Antibody variants against a Streptomyces ESX-1 secretion-associated protein

The target, an ESX-1 secretion-associated protein from Streptomyces, or possibly one domain of it: MTTKTVTINSLITDYAQDIAAEAGLDAADYPKTAAGLSKLLTDVAHGISRIDNIHSWLTDAAADLDALHRVDATSDQRNAVLARVDARLYEAHYDLT

The starting antibody Fv: VH: QVQLKESGPGLVAPSQSLSITCTVSGFSLTSYGVNWVRQPPGKGLEWLGMISLRGRLAYNSALKSRLSISKDNSKSQVFLKMNSLHTDDTARYYCARRYRSDMDYWGQGTTLTVSS VL: DIQMTQSPASLSASVGETVTITCRASGNIRILLAWYQQKQGKSPQLLVYYASELEDGVPSRFSGSGSGTQYSLKINSLQPEDFGSYYCQHWYDGTATFGGGTKLEIK

The two are predicted to dock like this:
Amino acid sequence: MTTKTVTINSLITDYAQDIAAEAGLDAADYPKTAAGLSKLLTDVAHGISRIDNIHSWLTDAAADLDALHRVDATSDQRNAVLARVDARLYEAHYDLT
Amino acid sequence: QVQLKESGPGLVAPSQSLSITCTVSGFSLTSYGVNWVRQPPGKGLEWLGMISLRGRLAYNSALKSRLSISKDNSKSQVFLKMNSLHTDDTARYYCARRYRSDMDYWGQGTTLTVSS
Amino acid sequence: DIQMTQSPASLSASVGETVTITCRASGNIRILLAWYQQKQGKSPQLLVYYASELEDGVPSRFSGSGSGTQYSLKINSLQPEDFGSYYCQHWYDGTATFGGGTKLEIK
């Protein structure tokens, strides 16, 4: 397993584009920001309520992204939040697609 | 209430095949996957494989050629088959619910003894 | 394949002590790491997921930490019910791997 730098863009390209497509949504319609990704995942969760654990992963990831307003781009707190979002989206993507 | 229960033959001769059934209740196999794990007497846990909610399969690479996992969603059952048994396959076999790739609920396990 | 090295293999400690169990991965596992407790004769129970998130009902004296290749489970103020075996487990590329386990015994 190689070292991975997690960014909003990598979360979108690696996971969120495919997850959004399962709900009939286009990730390109959302800003490429933490807030935009949070809104996308929230909208997907409302469209994919048939699978309770997937819904929870998405809403928990959205909540993590919403908390980023308290950190800066270089802080350990920001990196820990993004790593947790990456883990949630990886698992959702694996089970959903 | 989430429950998993393993059922198997108990004793099998070497070179024969194992079949264990995991019967689940309190959740749907269309909503959660299931892992299989074994534990030889006095030893640690060994992951065998899993089947996801959508039927995706993954296996322990060292055992893959001998393992087959399947399920019947309507019967709430997951099946583990293992061919070409050795005495080293003697262990307690568990099924566990897959959630976040973790194993949040486990069955009590069933013991398999491979002996001539 | 990612190898998991769990240490120590066994540990003796007294009630009230604090202990730390370590898992080291041969590569970056992106916090996809869980900890399980197994009491004698019982099935394993999930304690921690995503390296540091406590499963519901797990006492706060348990804590997980780590990132990249190094992860730890810390148990503060050991209680009699904490003795047993502990396993780390990672998820990677569709597969899971357990550490070798740590047997925690009363001193």

The site was largely helical. VL and the VH CDR-H3 loop met the target helix bearing Asp86, Ala87, Tyr90, Glu91 and Tyr94, while CDR-H2 reached Tyr94, Asp95 and Leu96 at its end. CDR-H1 and CDR-H3 also touched a second patch at Asn53 and Trp57.

Antibody residues are marked VH or VL, unmarked residues belong to the target, and numbering is sequential along each chain. All structures and effects of substitutions were computed, not measured.

The first variant was VH R54Q, in CDR-H2, where the arginine lay against Leu96 and hydrogen-bonded to its backbone. Predicted affinity was essentially unchanged, and the starting design remained the current lead. Glutamine bonded to the backbones of Asp95 and Leu96, suggesting that a neutral donor could serve here too.

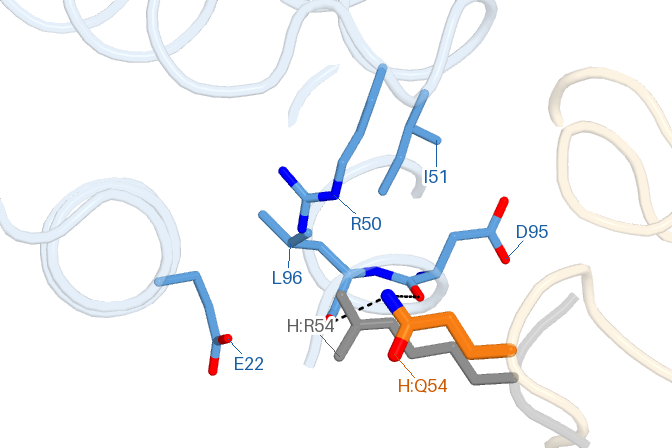
VH R54Q near Glu22, Asp95 and Leu96, with the old side chain gray, the new one orange and target residues blue. Only one of the repeated predictions is pictured each time, with dashes for its possible hydrogen bonds; some don't hold up in repeat predictions, and the text doesn't count them.

VL G94D replaced a CDR-L3 glycine that only grazed Tyr90 and Tyr94. It was predicted to strengthen binding and became the current lead. The aspartate packed against Tyr94 and hydrogen-bonded to it, probably supplying a polar partner where glycine had no side chain to offer.

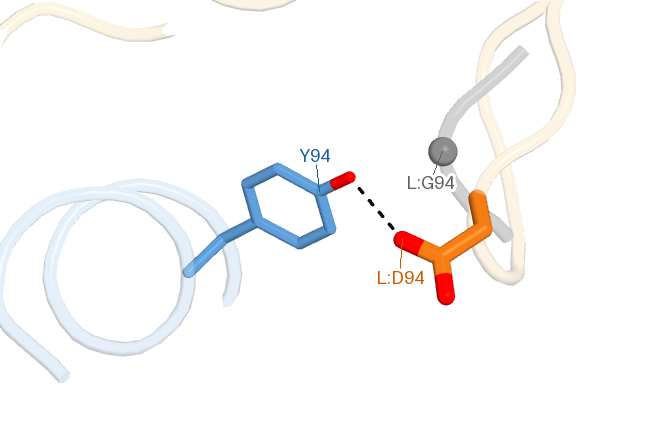
VL G94D beside Tyr94.

Nearby, VL Y92K changed a tyrosine that just brushed Tyr90. The variant scored level with the current lead and was set aside. Lysine made no lasting contact, so the ring seemed to contribute little at this stage.

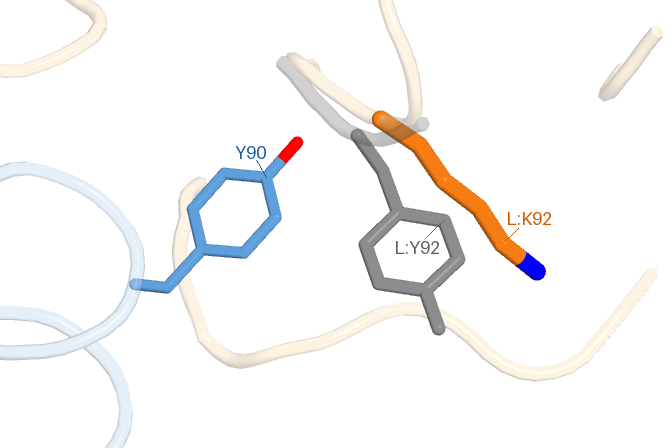
VL Y92K beside Tyr90.

VH R100N shortened a CDR-H3 arginine that rested against Glu91. Predicted affinity fell, and the arginine stayed. Asparagine both packed on Trp57 and hydrogen-bonded to it, but this apparently did not make up for losing a long, positive side chain near an acidic residue.

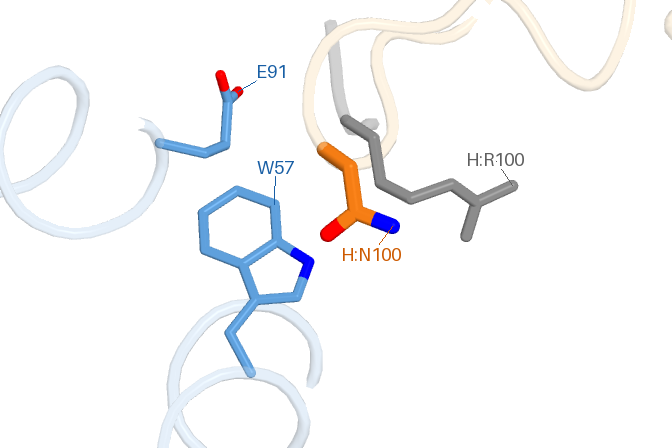
VH R100N with Trp57 and Glu91.

VH S31G and VH Y99F came together. The CDR-H1 serine bonded through its backbone to Asn53, and the CDR-H3 tyrosine lay on Asn53 and Trp57 with a hydrogen bond to Ser56. There was no clear predicted gain or loss, and neither was kept. Glycine preserved the backbone bond, while phenylalanine retained only the Asn53 contact. Both hydroxyls looked dispensable.

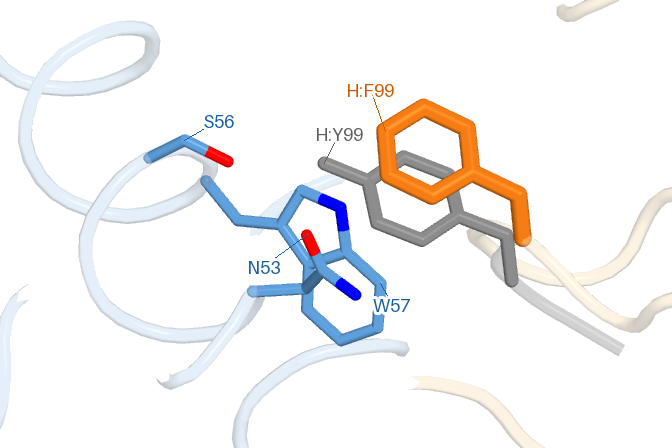
VH Y99F with Asn53, Ser56 and Trp57.

VH R54Q was then paired with VH R98L. In the current lead, VH Arg54 contacted Leu96 and formed a salt bridge with Asp52, while VH Arg98 in CDR-H3 packed on Tyr94 and paired with Asp95. This variant was far less likely to bind, by the model, and was dropped. It could not be placed reliably on the target. Since VH R54Q alone had been tolerated, the likelier cause was leucine, which could not balance the charge of the acidic helix.

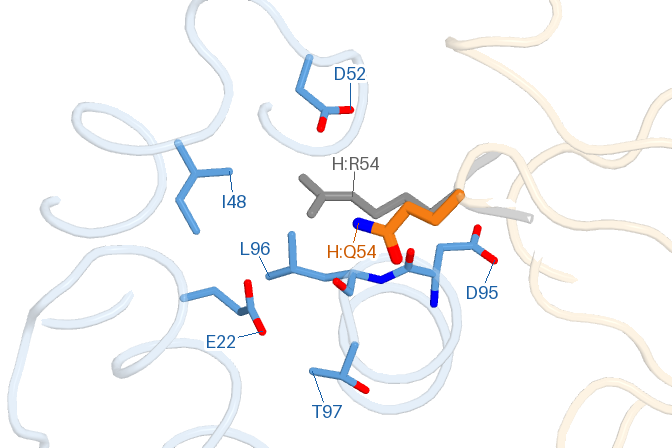
VH R54Q, overlaid on the earlier design's pose, near Glu22, Asp52, Asp95 and Leu96.

VL L32F and VL T95P changed a CDR-L1 leucine that sat against Ala87, Tyr90 and Glu91, and a CDR-L3 threonine with no persistent contact. The result was a predicted gain, and both entered the current lead. Phenylalanine packed on Ala87 and Tyr90, while proline stayed off the target. VH Arg98 gained a salt bridge to Glu91 and VL Trp91 a hydrogen bond to Tyr94, although VL Ile31 left Ala87 and VL Tyr50 left Arg88. The ring may have fitted Tyr90 better, or proline may have stiffened its loop; the two effects could not be separated.

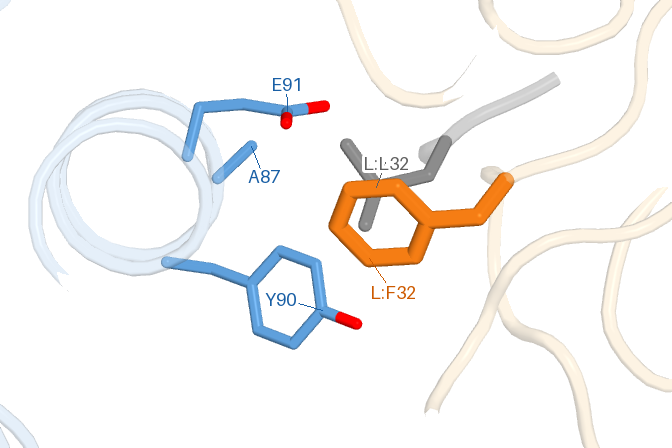
VL L32F with Ala87, Tyr90 and Glu91.

Next came VH A58I with VL R30N. The CDR-H2 alanine was at the margin of Tyr94, and the CDR-L1 arginine formed a salt bridge with Asp86 while lying against the like-charged Lys4. Predicted affinity dropped sharply, and the pair was discarded. No dependable complex emerged. Loss of the salt bridge was a plausible cause, as was crowding by the branched isoleucine.

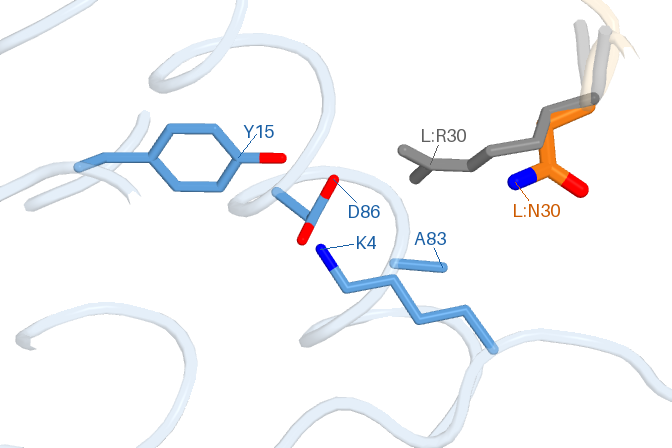
VL R30N, overlaid on the earlier design's pose, near Lys4, Tyr15 and Asp86.

VH R54K altered the arginine that now paired with Glu22 and leaned on Leu96. Predicted binding held steady, so the current lead stood. Lysine kept the Leu96 contact without the salt bridge. Like glutamine earlier, it suggested that this position needed no particular ion pair.

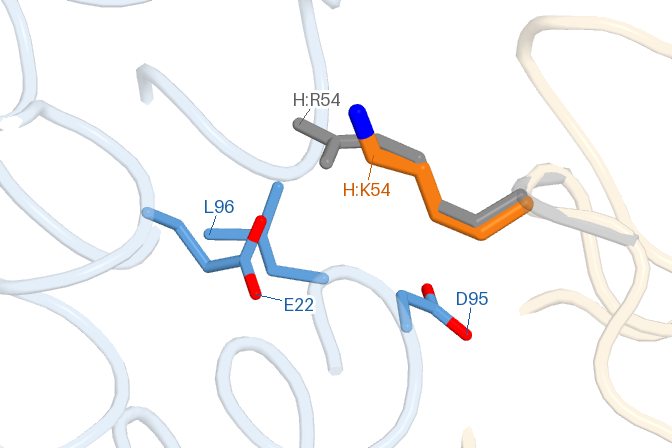
VH R54K with Glu22, Asp95 and Leu96.

VH T30Y enlarged a CDR-H1 threonine that scarcely reached Ile51. It scored about the same as the current lead and was not retained. Tyrosine merely skimmed Arg50, though VH Leu53 picked up contact with Ile51. The position was probably too peripheral for a ring to matter.

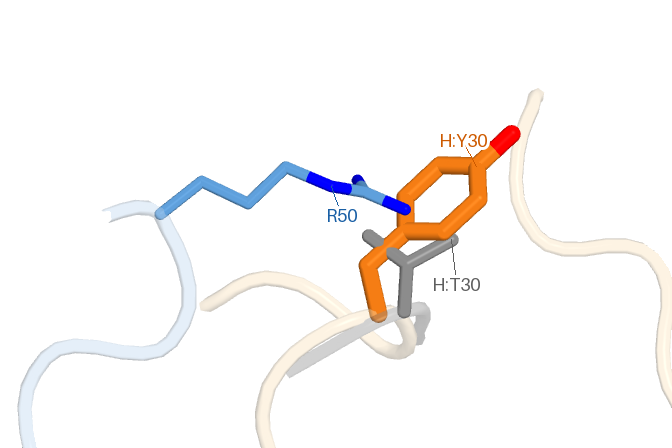
VH T30Y beside Arg50.

VH S52I and VH S101H replaced two serines, one in CDR-H2 lightly touching Asp95, the other in CDR-H3 bonding to Glu91 through both backbone and side chain. The pair brought a large predicted loss and was rejected. The model found no convincing placement. Histidine may have been too bulky for the close approach to Glu91, but a greasy isoleucine beside Asp95 could also have been responsible.

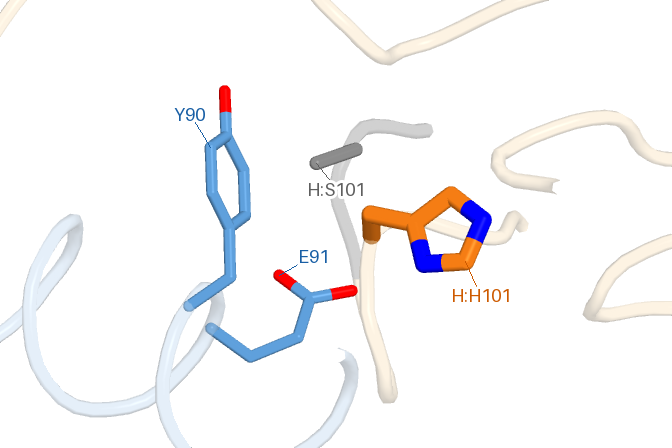
VH S101H with Tyr90 and Glu91.

VH R56V was combined with VH Y99T. The CDR-H2 arginine packed on Tyr94 and bonded to the backbones of Tyr94 and Thr97; the tyrosine covered Asn53 and Trp57. Together they were predicted to weaken binding greatly, and both original residues stayed. The binding geometry became uncertain. Short, branched side chains presumably could not reach as far, though either change might have dominated.

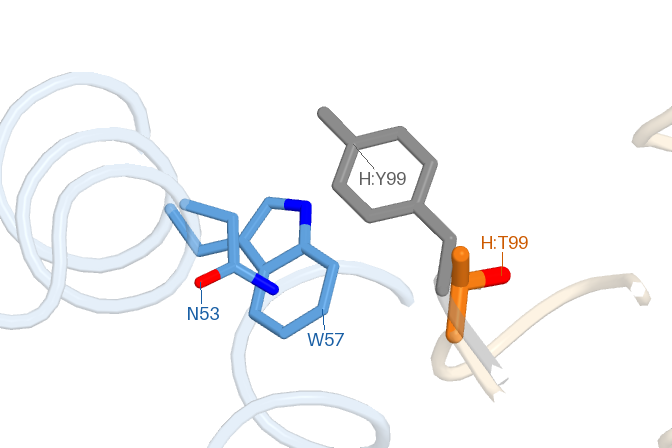
VH Y99T, overlaid on the earlier design's pose, near Asn53 and Trp57.

VH Y32F and VL Y92E changed a CDR-H1 tyrosine in slight contact with Asn53 and a CDR-L3 tyrosine now packed on Tyr90. This variant scored far below the current lead and went no further. Phenylalanine packed on Asn53, but glutamate had no stable partner. VL Ile31 and VL Tyr50 gained contact with Ala87, while the VH Arg98 bridge to Glu91 and the VL Trp91 bond to Tyr94 disappeared. Lysine had earlier been tolerated at VL 92, so negative charge near an acidic helix was a reasonable suspect, though the VH change could not be excluded.

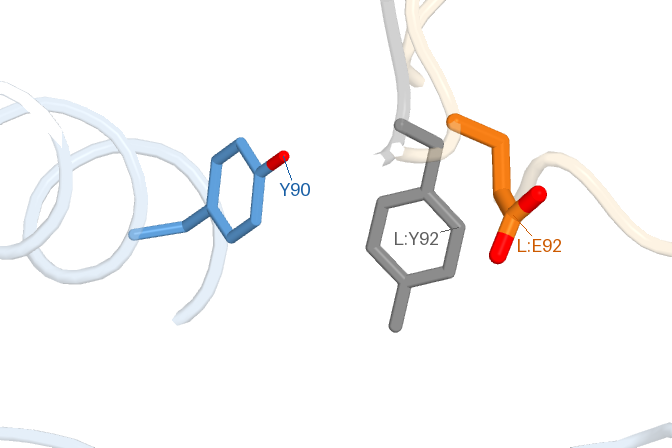
VL Y92E beside Tyr90.

VH S52K came with VL D93K. The serine sat at the edge of Asp95, and the CDR-L3 aspartate bonded through its backbone to Tyr90. Predicted affinity rose, making this the current lead. VH Lys52 lay along Tyr94 and bonded to its backbone, while VL Lys93 preserved the bond to Tyr90. VH Ser31 gained hydrogen bonds to Ile51 and Asn53, and VH Leu53 met Ile54. Meanwhile VH Arg54 left Glu22 and Leu96, and VH Arg56 lost its bond to the Tyr94 backbone. Both substitutions added net positive charge, which may have suited the acidic site, but neither was tested alone.

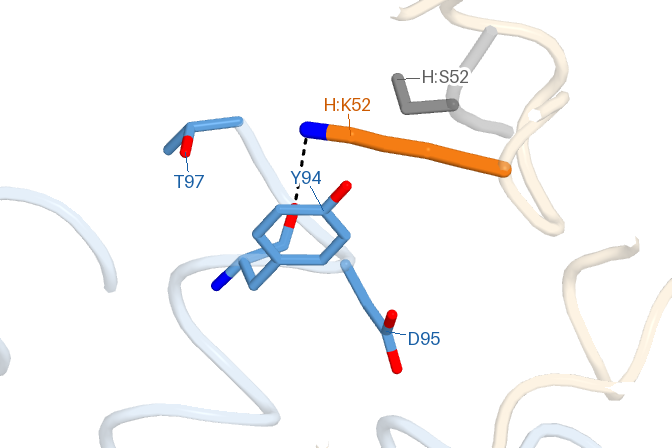
VH S52K with Tyr94, Asp95 and Thr97.

VL F32N replaced the ring resting on Tyr90. The variant was less likely to bind, by the model, so phenylalanine remained. Asparagine hardly reached Tyr90. VH Tyr32 gained a bond to Asn53, VH Ser31 lost its bond to Ile51, and VH Arg54 swung from Asp52 and Ile54 to Glu22 and Leu96. Since leucine had also packed here, VL 32 appeared to need hydrophobic bulk.

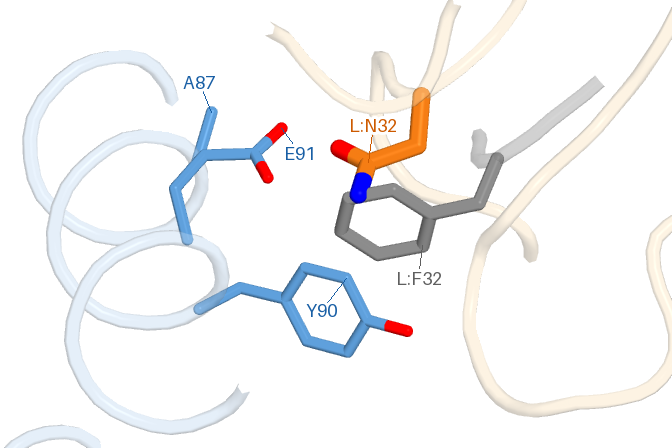
VL F32N with Ala87, Tyr90 and Glu91.

VH Y99V and VL R30S removed a tyrosine lying on Trp57 and an arginine that touched Lys4, bonded to Tyr15 and paired with Asp86. The outcome was a predicted loss, and neither was adopted. Valine only grazed Asn53 and Trp57, and serine lost hold of the target. VH Arg54 regained Leu96 and VH Arg98 paired with Asp95, but VH Ser31 lost its bond to Asn53. Lost reach at either position could have explained the decline.

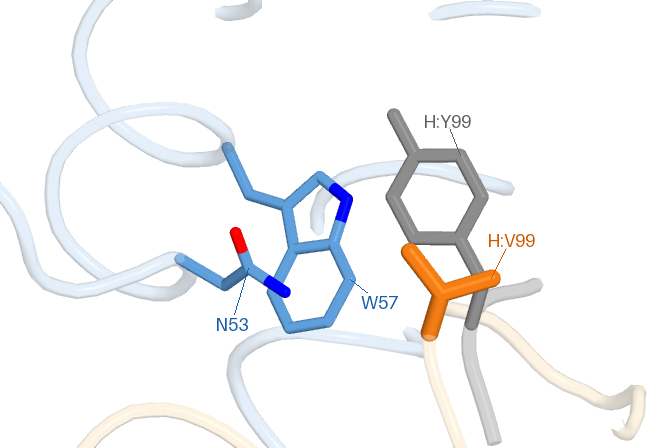
VH Y99V with Asn53 and Trp57.

The best design overall carried VH S52K and VL L32F, D93K, G94D and T95P. Its predicted binding was far stronger than that of the start, although the modelled interface was only moderately confident.

Its sequence: VH: QVQLKESGPGLVAPSQSLSITCTVSGFSLTSYGVNWVRQPPGKGLEWLGMIKLRGRLAYNSALKSRLSISKDNSKSQVFLKMNSLHTDDTARYYCARRYRSDMDYWGQGTTLTVSS VL: DIQMTQSPASLSASVGETVTITCRASGNIRIFLAWYQQKQGKSPQLLVYYASELEDGVPSRFSGSGSGTQYSLKINSLQPEDFGSYYCQHWYKDPATFGGGTKLEIK

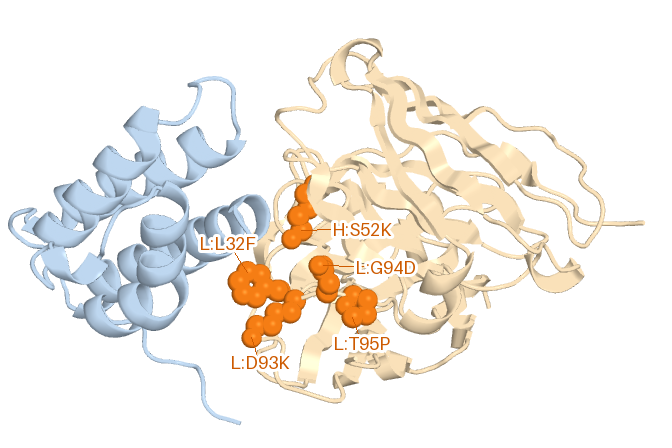
The final complex, with the target pale blue, the antibody pale orange and side chains that differ from the start as orange spheres.

The predictions favored close packing around Tyr90 and Tyr94, with a hydrophobic side chain at VL 32, tryptophan retained at VL 91, and aspartate at VL 94 to bond with Tyr94. Around these, they favored positive residues facing the acidic surface: VH Arg98 and VH Arg100 near Glu91, VL Arg30 at Asp86, and the jointly introduced VH Lys52 and VL Lys93. On the evidence of paired changes, they also favored a long donor at VH 56 for the backbone at the helix end, a small serine at VH 101 against Glu91, and an aromatic ring at VH 99 by Asn53 and Trp57. VH 30, 31 and 54 tolerated the replacements tried. The changes to avoid, by the model, were shortening the arginines other than VH Arg54, putting small residues in place of the rings at VL 32 or VH 99, and possibly adding an unpartnered acid at VL 92.